Mutating a minibinder against glycerol-3-phosphate dehydrogenase

The target is a eukaryotic glycerol-3-phosphate dehydrogenase, or possibly one domain of it: MAQDAIDKLVETVPEIKAKASPCKTKEVGIIGADRIGEVCNKKFDKITVTLRENYNLDKDIAEHLMRNYGTRALQVAEIEQNGFLDRKHSDHPRRLHSKYPYLEAEIVFAVRQEYALKATDILGRRMRLAFIDSGVGMELMPRVVHMMGELLGWSKARRDQELAECKEYLEAMHN

The starting minibinder is: GPHLFSDEEIERAFDQVLYYAGDPDRAFEILREFVLEEGEFSEEEKAEIIEKALAYYLRLKAAQQ

Every structure and outcome here is predicted by computation, and none has been measured.

Mutant 1. With the starting design as the incumbent, what does Arg12Lys+Glu38Lys do to the binder?

Prediction: It binds far worse, with no reliable placement on the target. In the incumbent, Arg12 forms a salt bridge with target Asp34, while Glu38 pairs with target Lys43 and touches Val39. Lys12 keeps its charge, but Lys38 would face another lysine, making repulsion a plausible cause.

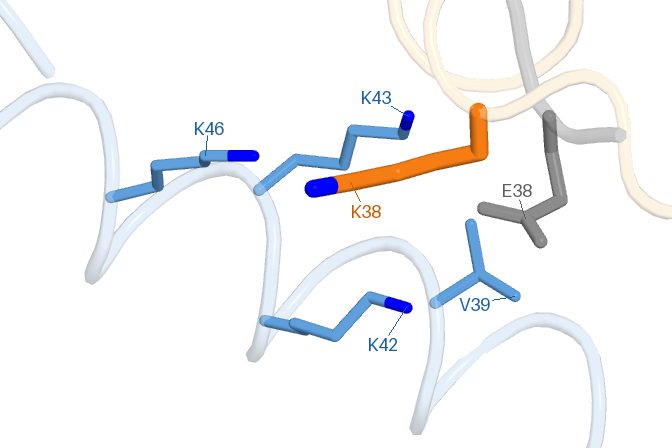
Glu38Lys, with the old side chain gray, the new one orange and target residues, including Val39 and Lys43, blue. Each close-up shows one of several predicted models, with close polar atoms joined by dashes; only those that persist from model to model count as bonds in the text.

Mutant 2. How does Phe41Asp fare?

Prediction: The calculation strongly disfavors it and finds no convincing complex. The binder's loop residue Phe41 lies against target Arg35, Ile36 and Val39. A small, charged aspartate probably cannot cover this largely nonpolar patch.

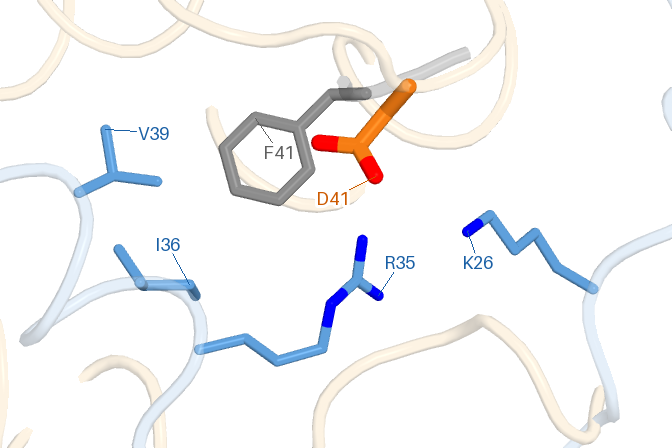
Phe41Asp beside target Arg35, Ile36 and Val39.

Mutant 3. What follows from Arg12Leu in helix 1?

Prediction: It is tolerated, with about the same predicted affinity, so the incumbent stays. The salt bridge to target Asp34 disappears and the binder shifts, bringing Tyr20 against target Phe44 and Phe34 against target Thr71. That bridge seems dispensable, which points toward Glu38Lys as the trouble in mutant 1.

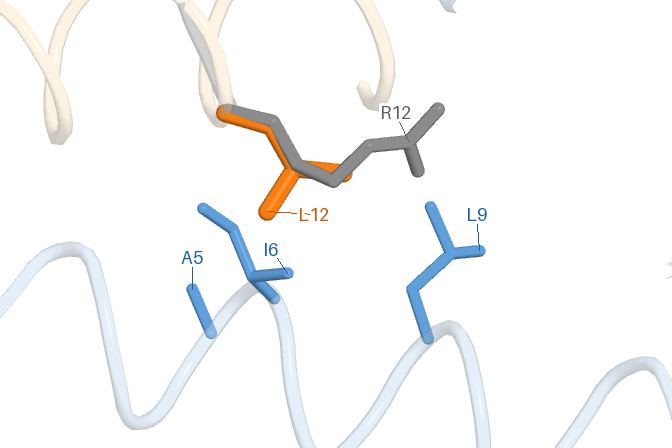
Arg12Leu with target Ala5, Ile6 and Leu9.

Mutant 4. What about Tyr20Gln, further along that helix?

Prediction: Predicted affinity rises, and this becomes the incumbent. Tyr20 rests against target Arg67, and Gln20, in a shifted pose, keeps that contact and adds a hydrogen bond. Its flexible amide may be a better partner for the arginine's hydrogen-bond donors.

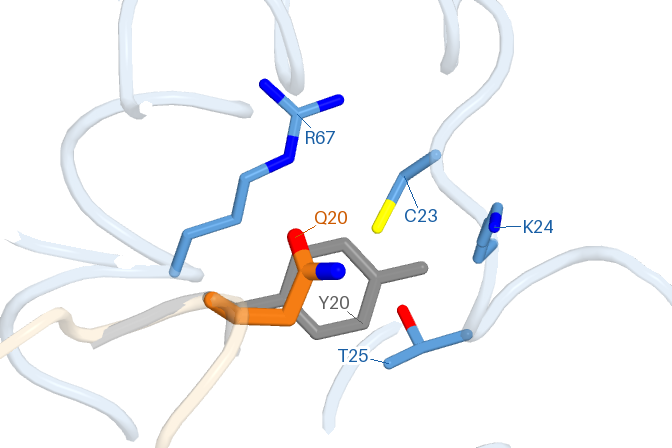
Tyr20Gln near target Lys24, Thr25 and Arg67.

Mutant 5. How does Glu9Ile+Glu45Lys compare?

Prediction: The pair is very damaging and leaves no dependable pose. Binder Glu9 touches target Asp34, despite their like charges, and Ile36, and it hydrogen-bonds to the backbone of Arg35. Binder Glu45, in helix 3, forms a salt bridge with that same arginine. Both mutations remove a polar partner of Arg35, so either could be responsible.

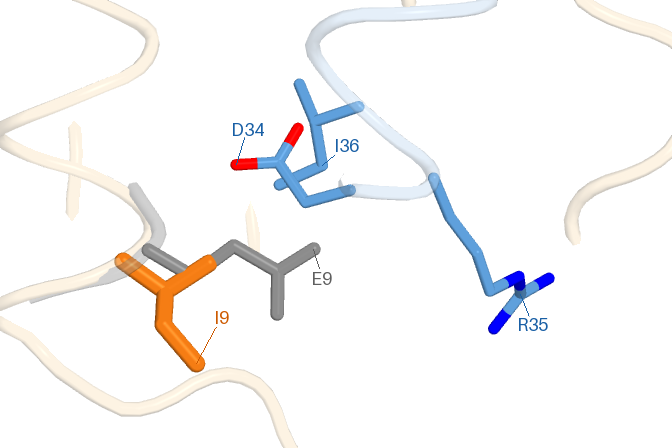
Glu9Ile beside target Asp34, Arg35 and Ile36.

Mutant 6. What is the effect of Gly22Asn+Phe28Tyr?

Prediction: The calculation favors it, and both mutations are carried forward. In the binder's loop, Gly22 makes a backbone hydrogen bond to target Arg128, which Asn22 only grazes. Position 28, in helix 2, has no lasting target contact before or after. The contacts do not explain the gain.

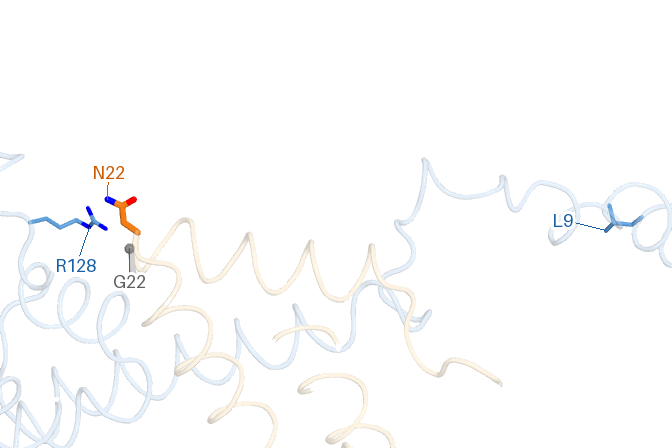
Gly22Asn with target Leu9 and Arg128.

Mutant 7. Where does Glu9Lys+Phe34Val lead?

Prediction: Computed affinity falls steeply, and the binder has no clear placement. Its Glu9 touches target Ile36, while Phe34, in helix 2, nestles among target Cys40, Lys43, Phe44, Ile47 and Gly70. Valine would probably underfill that site, though the charge reversal at position 9 may also contribute.

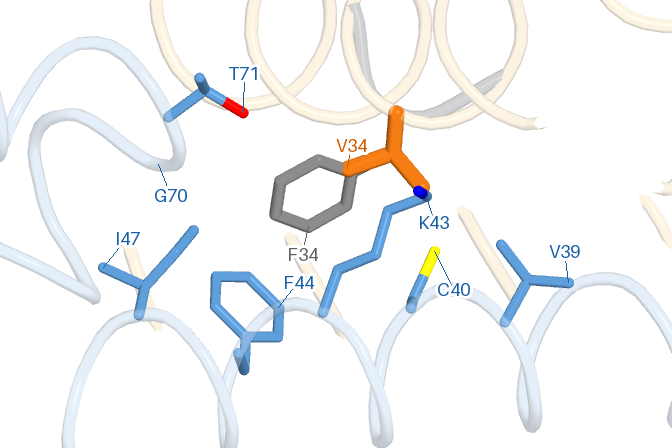
Phe34Val among target Cys40, Lys43, Phe44, Ile47 and Gly70.

Mutant 8. What does Arg26Ile do in helix 2?

Prediction: It greatly diminishes modelled binding, and no credible pose emerges. Binder Arg26 lies against target Tyr69, forms a salt bridge with Glu114 and hydrogen-bonds to the backbone of Arg126. Isoleucine can supply neither polar interaction, which likely explains the loss.

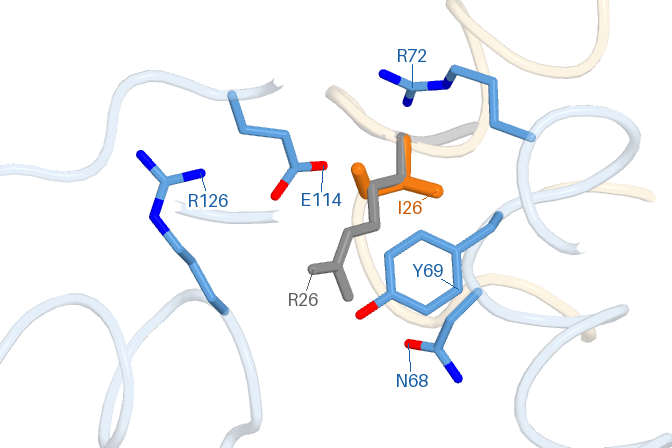
Arg26Ile near target Tyr69, Glu114 and Arg126.

Mutant 9. How does Tyr57Arg in helix 3 turn out?

Prediction: This mutant is expected to bind worse. Neither side chain makes steady contact with the target, so the effect is presumably indirect. Binder Gln20 gains contact with target Phe44, and binder Glu33 and Phe34 with target Thr71. However, Phe34 leaves target Gly70, and binder Glu38 no longer rests against target Val39 and Lys43.

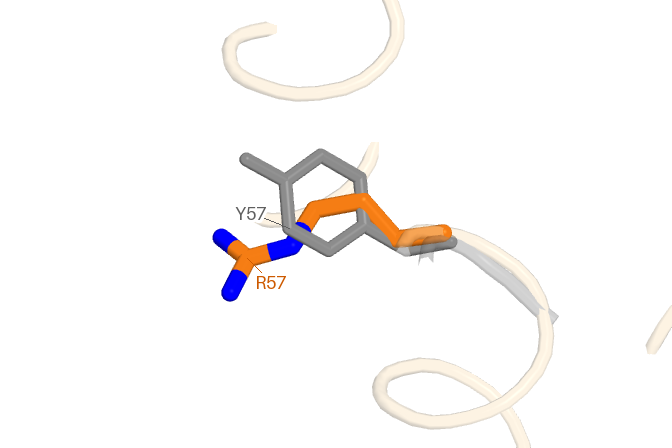
Tyr57Arg, with no target residue close enough to draw.

Mutant 10. What comes of Glu9Asn+Asn22Gly?

Prediction: It is heavily disfavored, with no trustworthy complex. Binder Glu9, which touches target Ile36, becomes shorter and neutral, while position 22, beside target Arg128, returns to glycine. Earlier designs dock with Gly22, so suspicion falls on Glu9Asn, although it is not tested alone.

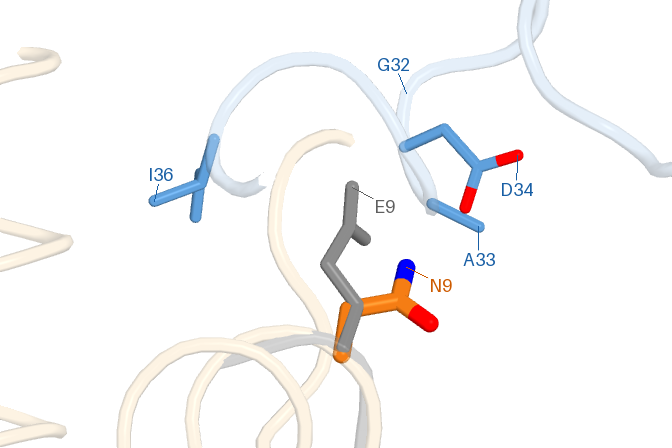
Glu9Asn beside target Ala33, Asp34 and Ile36.

Mutant 11. How does the binder respond to Phe5His+Glu45Trp?

Prediction: It binds much worse in the model and finds no definite position. Its loop residue Phe5 covers target Arg35 and Ile36, and its Glu45 pairs with that arginine. Histidine is more polar than phenylalanine and tryptophan cannot form the salt bridge, so both may hurt.

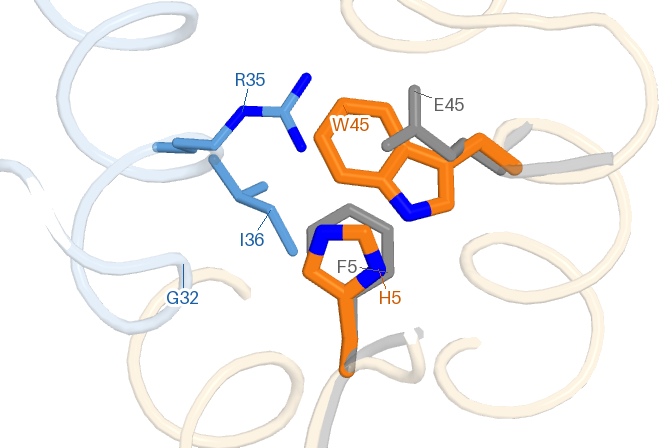
Phe5His+Glu45Trp around target Gly32, Arg35 and Ile36.

Mutant 12. What happens with Arg26Val?

Prediction: The mutation is severely damaging, and the pose becomes uncertain. Like isoleucine, valine is branched and nonpolar. It probably lacks both the reach and the chemistry to replace arginine's links to target Glu114 and the Arg126 backbone.

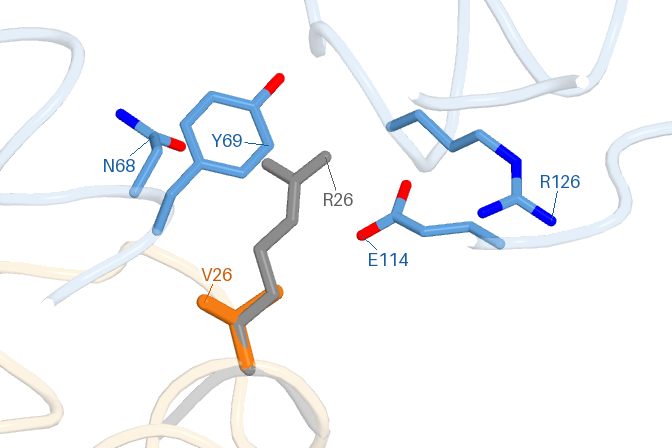
Arg26Val near target Asn68, Tyr69, Glu114 and Arg126.

Mutant 13. What does Leu31Phe change in helix 2?

Prediction: It boosts computed binding and joins the incumbent. Leu31 only brushes target Ile36 and Cys40, whereas Phe31 sits against both, suggesting that the larger ring fills a gap. The binder shifts, placing Val17 against target Cys40 and Gln20 against target Phe44, although its Glu29 now approaches the like charge of target Glu114.

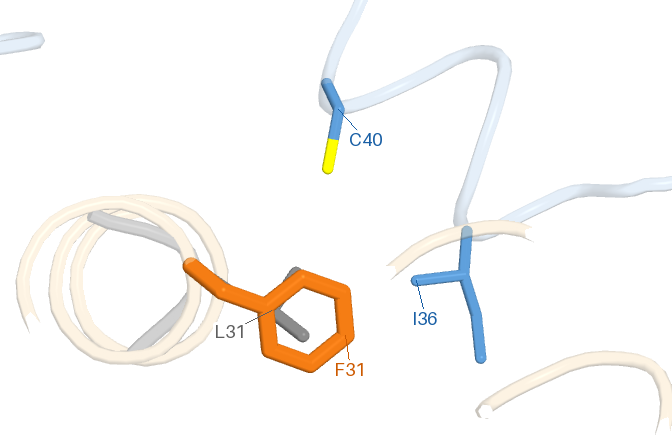
Leu31Phe beside target Ile36 and Cys40.

Mutant 14. How does Arg26Ile fare with Phe31 in place?

Prediction: Predicted affinity falls sharply. In this incumbent, Arg26 touches target Asn68 and Arg126, hydrogen-bonding to the former and to the backbone of the latter. Ile26 keeps only the packing against Asn68. As the binder moves, Glu29 leaves target Glu114 and loses a salt bridge to target Arg72, while Glu33 gains a hydrogen bond to target Thr71. The lost polar bonds seem to dominate.

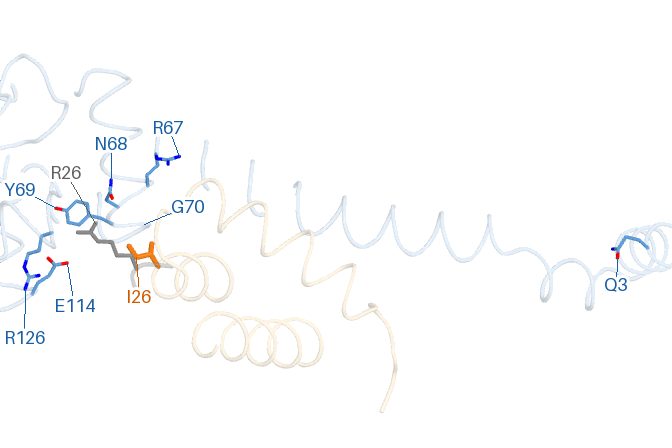
Arg26Ile with target Asn68, Tyr69, Glu114 and Arg126.

Mutant 15. And Tyr19Ala+Arg26Ile?

Prediction: The calculation strongly disfavors the pair. In helix 1, Ala19 gives up the tyrosine's contact with target Lys17. Ile26 hardly reaches target Asn68, and in the shifted pose binder Ile30 leaves target Phe44 and Tyr69. Arg26Ile alone is already very costly, so the share of Tyr19Ala is unclear.

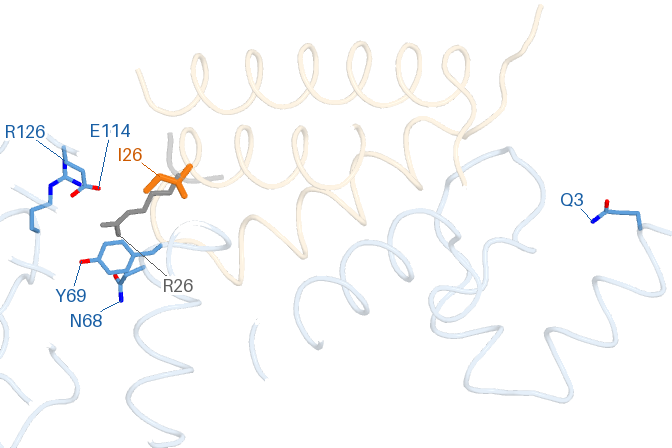
Arg26Ile near target Asn68, Tyr69 and Arg126.

Mutant 16. What results from Ala13Gly in helix 1?

Prediction: The mutant is expected to bind better and becomes the incumbent. Ala13 rests on target Ile36, while Gly13 only skims Ile36, Gly37 and Cys40. Removing the methyl group may let the helix settle differently, since binder Gln16 now meets target Gly37 and hydrogen-bonds to Asn41. In exchange, binder Arg26 loses its hydrogen bond to target Asn68 and its packing against Arg126, and binder Glu29 loses its bridge to target Arg72.

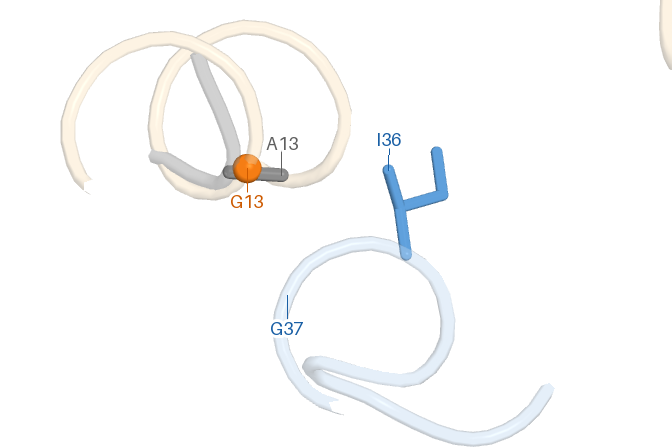
Ala13Gly beside target Ile36 and Gly37.

The best design overall carries Ala13Gly+Tyr20Gln+Gly22Asn+Phe28Tyr+Leu31Phe and is predicted to bind far better than the start, with a confidently modelled interface: GPHLFSDEEIERGFDQVLYQANDPDRAYEIFREFVLEEGEFSEEEKAEIIEKALAYYLRLKAAQQ

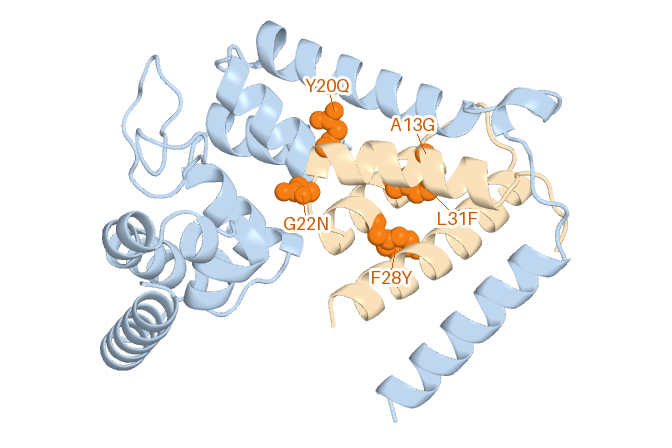
The final complex, with the target pale blue, the binder pale orange and side chains that differ from the start as orange spheres.

The predictions favor a binder that covers target Ile36, Val39, Cys40 and Phe44 with large nonpolar side chains. Single mutations support phenylalanine at binder positions 31 and 41, while the case for Phe5 and Phe34 rests on contacts and double mutants. Helix 1 does better with glycine at 13 and with glutamine at 20 to engage target Arg67. Asn22 and Tyr28 are favored as a pair, for unclear reasons.

Around that core, the calculation prefers binder Arg26 reaching target Glu114 and the Arg126 backbone. Less directly, it supports keeping binder Glu9 and Glu45 by target Arg35, and binder Glu38 by target Lys43, whereas binder Arg12 appears replaceable. It argues against isoleucine or valine at 26, aspartate at 41 and arginine at 57, and probably against shrinking Phe34 or putting lysines opposite the target's positive charges.